# Fitting an antibody to a VRR-NUC domain protein

The target is a VRR-NUC domain-containing protein from Thermodesulfobacteriota. Its site combines a helical stretch around Arg25 and Glu28, a loop carrying Arg67, and the final helix, which runs past Arg117 and Asp118 into Gly121 and Val122.

Target sequence: MKNQTPLESWEQEQFFRWVISNQIRIPELQLANGSMNGIRVSPSLRARLKGQGLRPGVPDIDLPVRRGECCGLRIEMKRKAGGTVSAEQKRFHELLRSQGYRVEVCRGWREAVAVVRDYLGV

Starting antibody Fv, our first lead: VH: QVQLQESGPGLVKPSQTLSLTCTVSGYSISGGYSWNWIRQHPGKGLEWIGYIYYSGSTEYNPSLKSRVTISRDTSKNQFSLKLSSVTAADTAVYYCARPQKGLNYWGQGTLVTVSS VL: DVVMTQSPLSLPVTLGQPASISCRSSQSLESSDDVALIEWFQQRPGQSPRLLIYGVSKRASGVPDRFSGSGSGTDFTLKISRVEAEDVGVYYCYQRTLEFSTFGQGTKLEIK

Folding the sequences together gives this model.
């Protein structure tokens, strides 16, 4: 019962709690947003969302802020233990990097915060 | 390529205010990143003084906070350090620095001596 | 206040041999409101500090692969797999949060 690895969704929630807590000091955090790829929905709703542009492989977190030669940062959130980067995710990551995005796979919210701070230079 | 250069008086009398400027080329200081001051005492290690974030927010080393002001002049692409009420203990080489994938860009440093 | 303590403070090494420097924080660098970033610097005689490692274990641009970093919690390590003559200098660990940054006291690496 104790020591269960937290879900990706819990990790993403903690990440966005940190974002909200710091977005006055770091104004560009107000641009950080999350993908809905990981939510559970009915098959009919998922089919409609796919018809509206929901794509497999899109990273979970988007920070559309330029730094250096990068035009933005994308983060794939994973649980601290378990979870893999799928072939769809790998292909999407490669395409994003070819367009000047920095793409990172983060295991847990603390790693995602470290990546964001490193990217922003703060 | 981003370059940082410290400038200011090399000699300051006790009780006066130490004032240094970092001139930045190759990047606008209003475009991103934190802009840091760090010092190194003779024969001793490095000490972080504080930063100004490109948005204007500041954070200071608690041990120096009552005496430190970091500010910027975006029209000159410069950021500055003022340290008040100096003593001989403030003699150091002063560096400006900026992170990108760690604290990766440093100036060459300028020695400031506090002496009568 | 977070204190970063390095060991050893003086490190004589035979050319070609490995070297290891440890850095311990006085408090765990994990908190609910912030995350400390861990970095390592090299300062050669007469030069500005140079970033070697950021994010605990990532090499900075242009840093040879003989340098590596590791650690978690309160304990962090810089390793040099084969010391070369150009590695002479002082090495600093460094932690930074959004509000506060601290250097270790430095480790002077010397070649025998």

H: and L: mark the antibody's heavy and light chains, each numbered sequentially; unprefixed residues belong to the target. Every structure and every effect on binding here is computed, not measured.

## Around Arg25 and Arg117

Does tyrosine in place of H:Glu59 improve complementarity with the target?

Prediction: No, binding is essentially unchanged, and we keep the current lead. This CDR-H2 glutamate forms a salt bridge with Arg25. Tyrosine instead lies against the arginine and hydrogen-bonds to it, apparently an even trade.

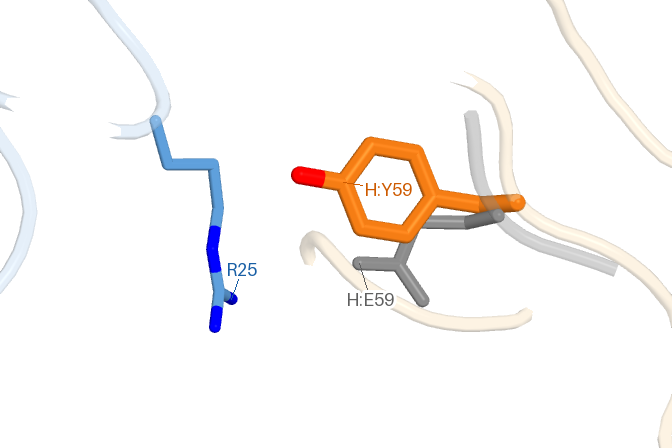
Tyrosine in place of H:Glu59 beside Arg25, with the old side chain gray, the new one orange and the target blue. Dashes in these pictures mark polar contacts in a single prediction; some don't hold up in repeat predictions, and the text doesn't count them.

Do aspartate in place of H:Tyr51, glutamate in place of L:Leu37, tryptophan in place of L:Arg96 and phenylalanine in place of L:Leu98 cost us anything?

Prediction: Yes, binding falls sharply. The mutant cannot be placed reliably, so its contacts are unknown. In the lead, L:Leu37 rests on Ala114 and Arg117, while L:Leu98 nestles among Asn22, Ile26, Arg117 and Val122. Added charge or bulk may disturb these close fits, but we cannot single out a replacement.

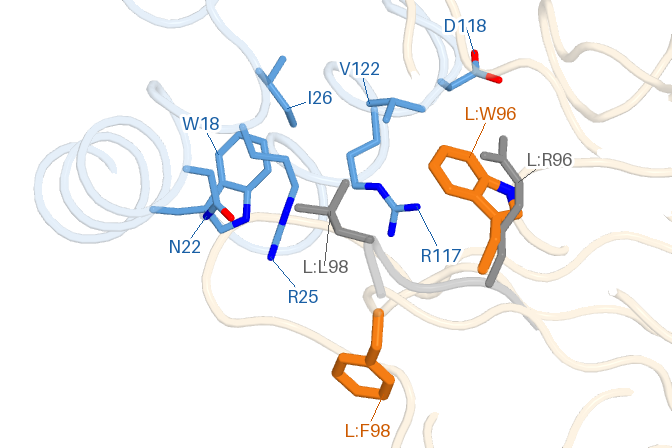
Phenylalanine at L:98 and tryptophan at L:96, overlaid on the lead's pose near Ile26, Arg117 and Val122.

Is binding preserved, improved or reduced with tyrosine in place of H:Glu59, arginine in place of L:Lys58, tryptophan in place of L:Arg96 and aspartate in place of L:Glu99?

Prediction: Improved, and this mutant becomes the current lead. In CDR-L3, L:Arg96 sat close to the like-charged Arg117. Tryptophan removes that pairing, keeps the backbone hydrogen bond to Arg117 and covers Gly121 and Val122. L:Asp99 retains the salt bridge to Arg25, H:Tyr59 meets Arg25 as before, and L:Arg58 adds a salt bridge to Glu104. Relieving repulsion is a plausible explanation, though the gain belongs to the set.

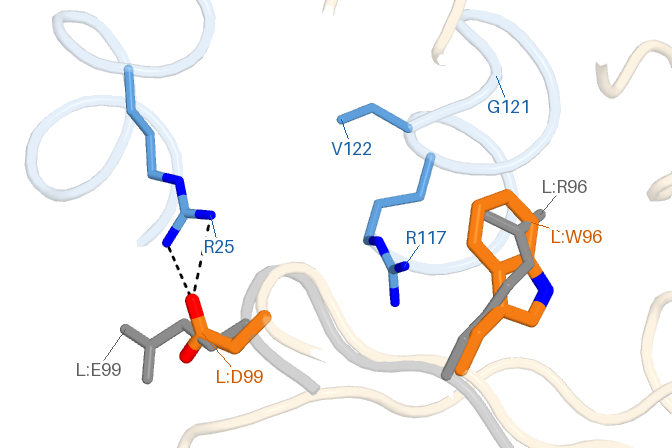
Tryptophan at L:96 and aspartate at L:99 with Arg25, Arg117, Gly121 and Val122.

## The final helix and its neighbors

Does complementarity improve with leucine in place of both H:Gly31 and H:Tyr33, valine in place of L:Leu37 and phenylalanine in place of L:Leu98?

Prediction: No, binding is far worse, with no dependable bound structure; the lead stands. H:Tyr33 lies against Arg67 and Leu120 and hydrogen-bonds to the Gly68 backbone, a bond leucine's side chain cannot make. The light-chain replacements also reshape the leucines flanking Arg117, so several causes are possible.

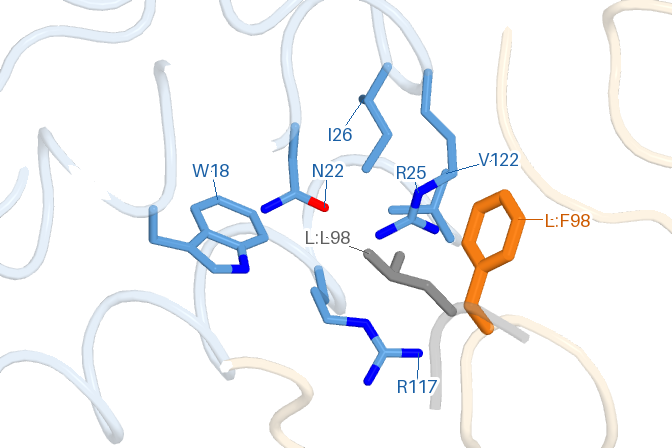
Phenylalanine in place of L:Leu98 near Asn22, Ile26, Arg117 and Val122.

Do we pay anything for glutamine in place of H:Ser34, threonine in place of H:Pro99, glycine in place of L:Val35 and methionine in place of L:Trp96?

Prediction: Yes, much binding is lost, and the mutant's position is uncertain. In the lead, H:Ser34, H:Pro99 and L:Trp96 surround Gly121, with the serine hydrogen-bonding to its backbone. L:Val35 sits against Trp109, Arg110, Val113 and Ala114, where glycine offers no side chain. Both patches may suffer.

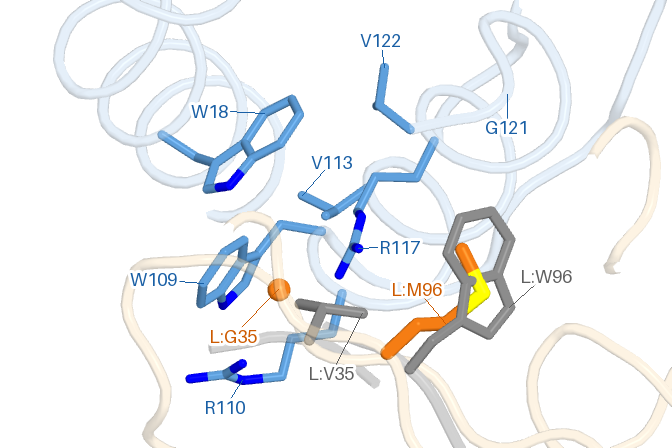
Glycine at L:35 and methionine at L:96 with Trp109, Val113, Arg117 and Gly121.

What happens to binding with threonine in place of H:Gln100, glutamine in place of L:Ser32, histidine in place of L:Tyr54 and methionine in place of L:Leu98?

Prediction: It is greatly reduced, so we discard the mutant. L:His54 gains a hydrogen bond to Asp118, and L:Met98 reaches Trp18 and Asn22. However, position 98 loses its contact with Val122, as does H:Tyr51. The backbone bond from position L:32 to Arg110 disappears, and H:Tyr53 gives up its bond to Arg67. The new contacts seem not to repay these losses.

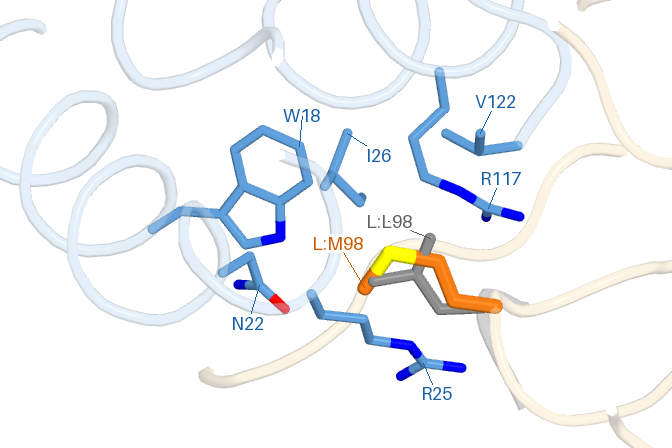
Methionine in place of L:Leu98 near Trp18, Asn22, Ile26 and Arg117.

Does threonine in place of H:Pro99, on its own, give a better fit?

Prediction: No, binding worsens, and proline stays. Both residues touch Gly121, and threonine even adds a hydrogen bond to its backbone, although H:Tyr51 slips off Val122. Perhaps proline's rigid ring holds CDR-H3 in a shape worth more than that bond.

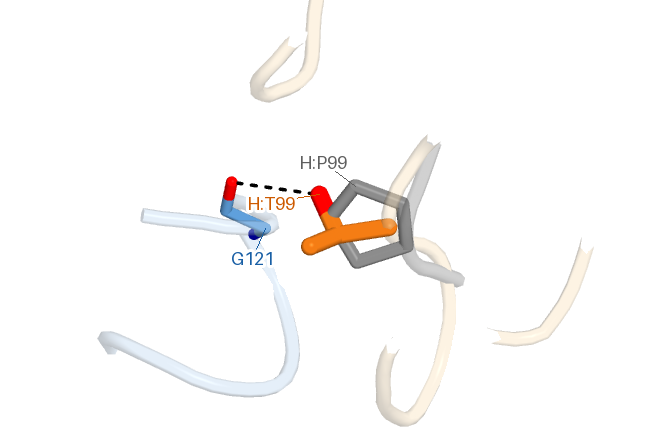
Threonine in place of H:Pro99 beside Gly121.

## CDR-H2 and the surface around Pro27

Does threonine in place of H:Ser55 cost us anything?

Prediction: No, it gains binding, and this mutant becomes the current lead. Serine has no consistent target contact in the preceding lead, whereas threonine rests against Pro27. Its extra methyl group probably suits that nonpolar ring. The gain comes despite L:Ser32 losing its backbone bond to Arg110.

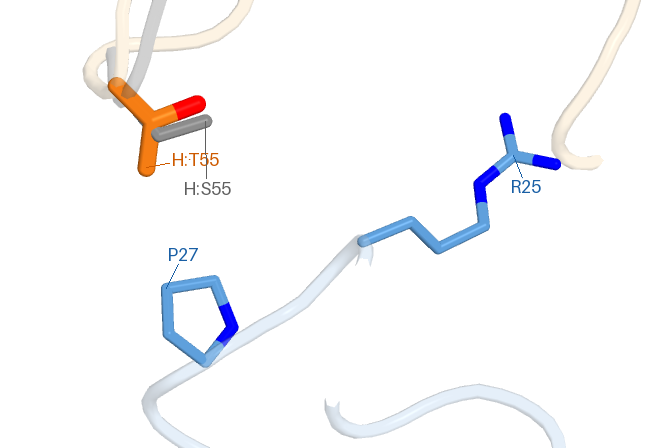
Threonine in place of H:Ser55 near Arg25 and Pro27.

Is binding preserved, improved or reduced following isoleucine in place of H:Gly32, leucine in place of H:Tyr53, phenylalanine in place of L:Tyr54 and glutamine in place of L:Leu98?

Prediction: Greatly reduced; no trustworthy complex emerges, and the lead stays. H:Tyr53 lies across Ile26, Glu28 and Val122 and hydrogen-bonds to Glu28 and Arg67. Leucine cannot supply those bonds, while L:Gln98 would bring a polar group toward Ile26 and Val122. Either could contribute.

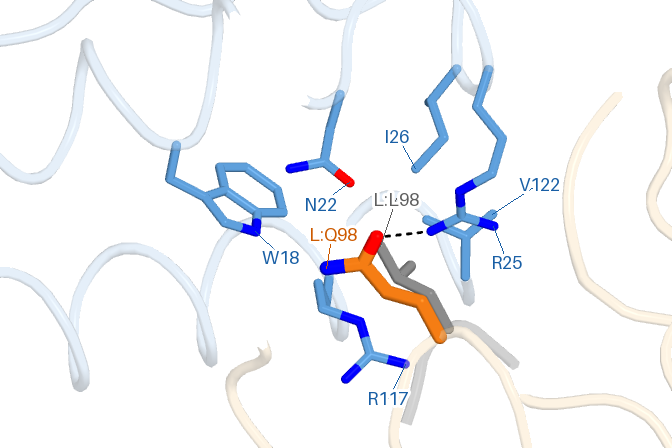
Glutamine in place of L:Leu98 near Arg25, Ile26, Arg117 and Val122.

Is the fit improved by methionine in place of H:Tyr51, asparagine in place of H:Tyr53, tryptophan in place of H:Tyr59 and glycine in place of L:Tyr54?

Prediction: No, binding is much worse and the placement unreliable, so none is kept. In the lead, these tyrosines cover Val122, Ile26, Arg25 and Asp118, respectively. Exchanging them together probably disrupts too much fitted surface.

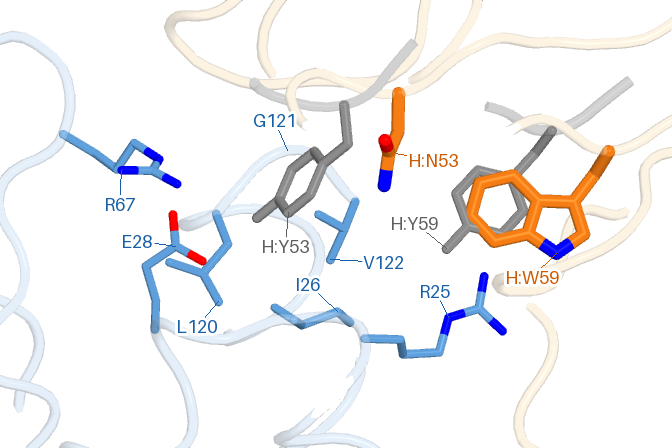
Asparagine at H:53 and tryptophan at H:59 near Arg25, Ile26, Glu28 and Arg67.

Is there a price for arginine in place of H:Ser34, glutamine in place of H:Tyr51, glutamate in place of H:Tyr53 and aspartate in place of L:Leu98?

Prediction: Yes, a heavy loss of binding, and the lead stands. H:Arg34 keeps the backbone bond to Gly121 but brings positive charge near Arg117. H:Gln51 and H:Glu53 make no lasting contact, and L:Asp98 only grazes Arg117. The antibody shifts, picking up Tyr119 and Arg102 while H:Thr55 leaves Pro27. Polar side chains seem poor substitutes around Ile26 and Val122.

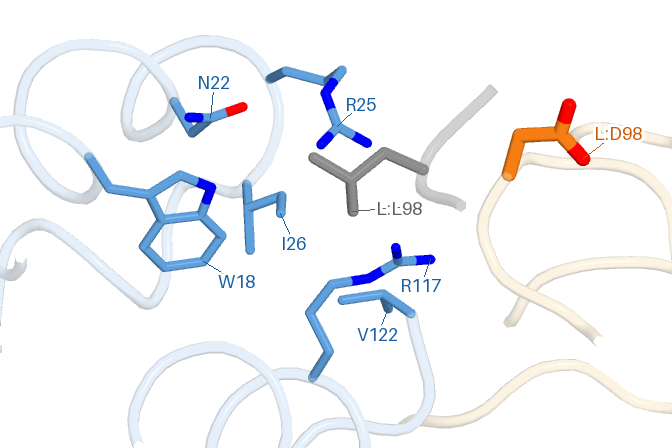
Aspartate in place of L:Leu98 near Ile26, Arg117 and Val122.

## From the Glu104 edge back to the center

Is binding preserved, improved or reduced by restoring lysine in place of L:Arg58?

Prediction: Preserved, and the lead keeps arginine. Both side chains sit near the like-charged Arg102, but only arginine bridges to Glu104. That CDR-L2 salt bridge therefore seems to contribute little.

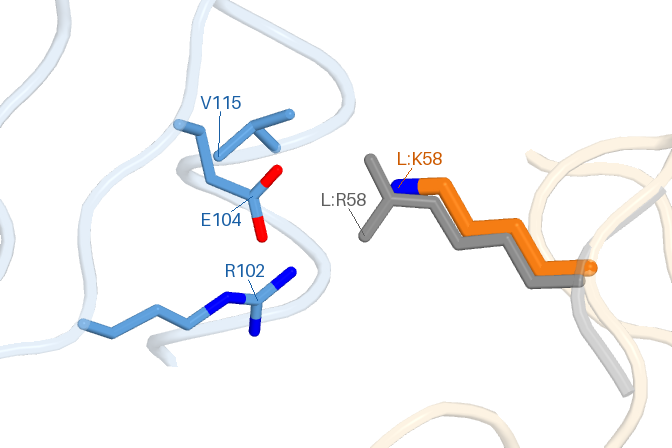
Lysine in place of L:Arg58 near Arg102 and Glu104.

Does phenylalanine in place of H:Gly102 improve complementarity?

Prediction: No, binding drops steeply, with no credible bound arrangement; glycine stays. This CDR-H3 residue hydrogen-bonds to Asp118 through its backbone. So close an approach may leave no room for a ring, or may need a backbone shape that glycine adopts most easily.

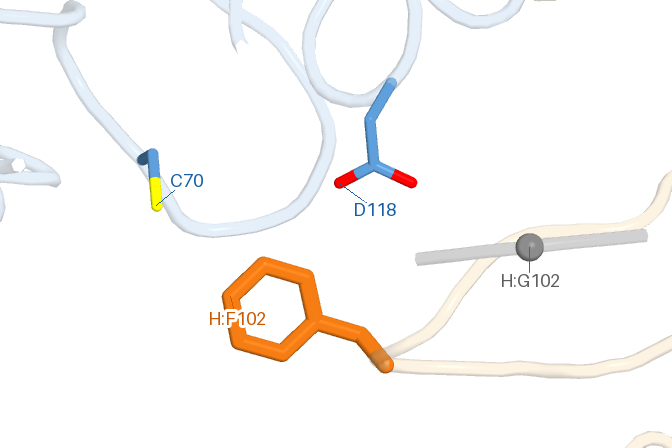
Phenylalanine in place of H:Gly102, overlaid on the lead's pose near Cys70 and Asp118.

Do tyrosine in place of H:Ser34, lysine in place of both H:Tyr53 and L:Glu30, and histidine in place of L:Arg58 cost us anything?

Prediction: Yes, binding falls far below the lead's, and the mutant is dropped. Its docking is too uncertain to read contacts. A tyrosine could crowd Gly121 where serine fits, and the lysines would add positive charge near Arg67 and Arg110, but these remain guesses.

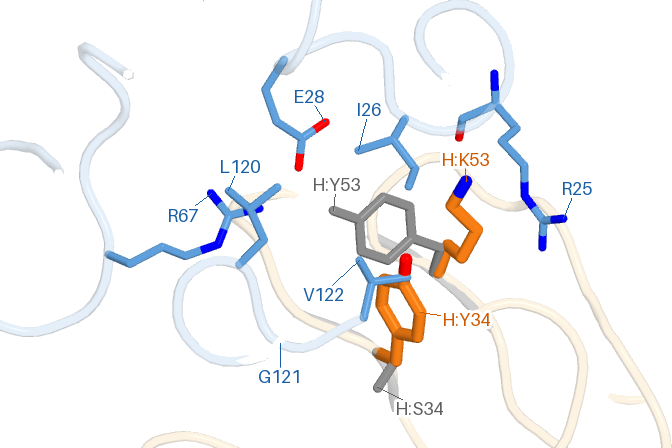
Lysine at H:53 and tyrosine at H:34, overlaid on the lead's pose near Glu28, Arg67 and Gly121.

How does binding fare with aspartate in place of H:Tyr53 alone?

Prediction: Reduced, so tyrosine stays. Aspartate holds none of the contacts with Ile26, Glu28, Arg67 and Val122, although neighboring H:Tyr54 now touches Val122. This position probably needs both ring and hydroxyl, a combination missing from every replacement tried here.

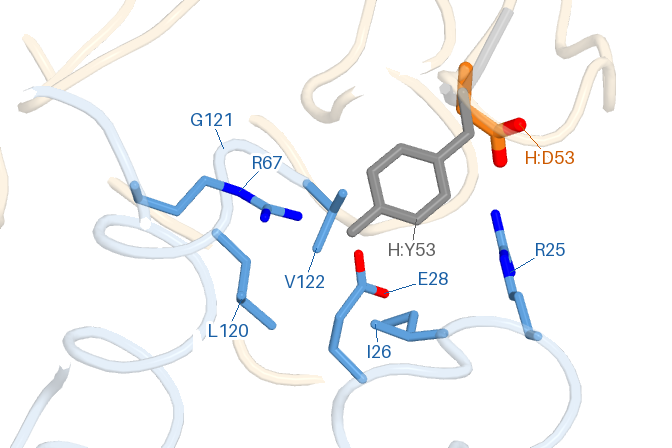
Aspartate in place of H:Tyr53 near Ile26, Glu28, Arg67 and Val122.

## What the target wants

The best design carries H:Thr55, H:Tyr59, L:Arg58, L:Trp96 and L:Asp99. Its interface is modelled with confidence, and it is predicted to bind far better than the starting antibody.

Final sequence: VH: QVQLQESGPGLVKPSQTLSLTCTVSGYSISGGYSWNWIRQHPGKGLEWIGYIYYTGSTYYNPSLKSRVTISRDTSKNQFSLKLSSVTAADTAVYYCARPQKGLNYWGQGTLVTVSS VL: DVVMTQSPLSLPVTLGQPASISCRSSQSLESSDDVALIEWFQQRPGQSPRLLIYGVSRRASGVPDRFSGSGSGTDFTLKISRVEAEDVGVYYCYQWTLDFSTFGQGTKLEIK

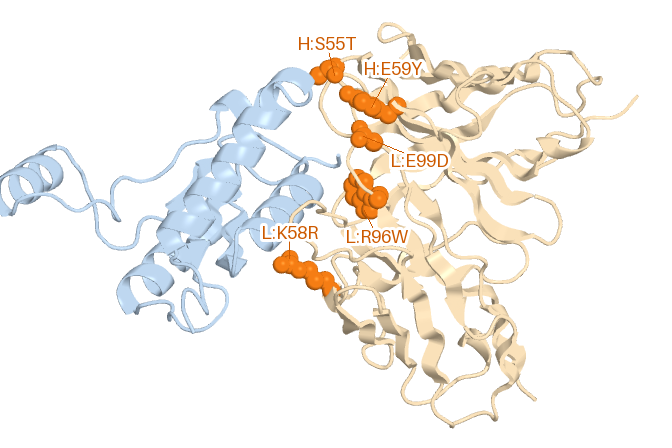
The final complex, with the target pale blue, the antibody pale orange and side chains that differ from the start as orange spheres.

The predictions favor close coverage of the target's tail and the neighboring Ile26 and Pro27. Single replacements give the firmest guidance: tyrosine at H:53 to span Ile26, Glu28, Arg67 and Val122; threonine at H:55 against Pro27; proline at H:99 against Gly121; and glycine at H:102 beside Asp118.

Grouped replacements suggest, less firmly, tryptophan at L:96, leucine at L:37 and L:98, valine at L:35, tyrosine at H:33 and a small serine at H:34. Arg25 pairs with an acid at L:99, while H:59 accepts glutamate or tyrosine and L:58 accepts lysine or arginine.

The predictions argue against bulk where backbones approach closely, positive charge beside Arg117, and polar substitutes for the side chains covering Ile26 and Val122. An added hydrogen bond or salt bridge does not by itself raise predicted binding.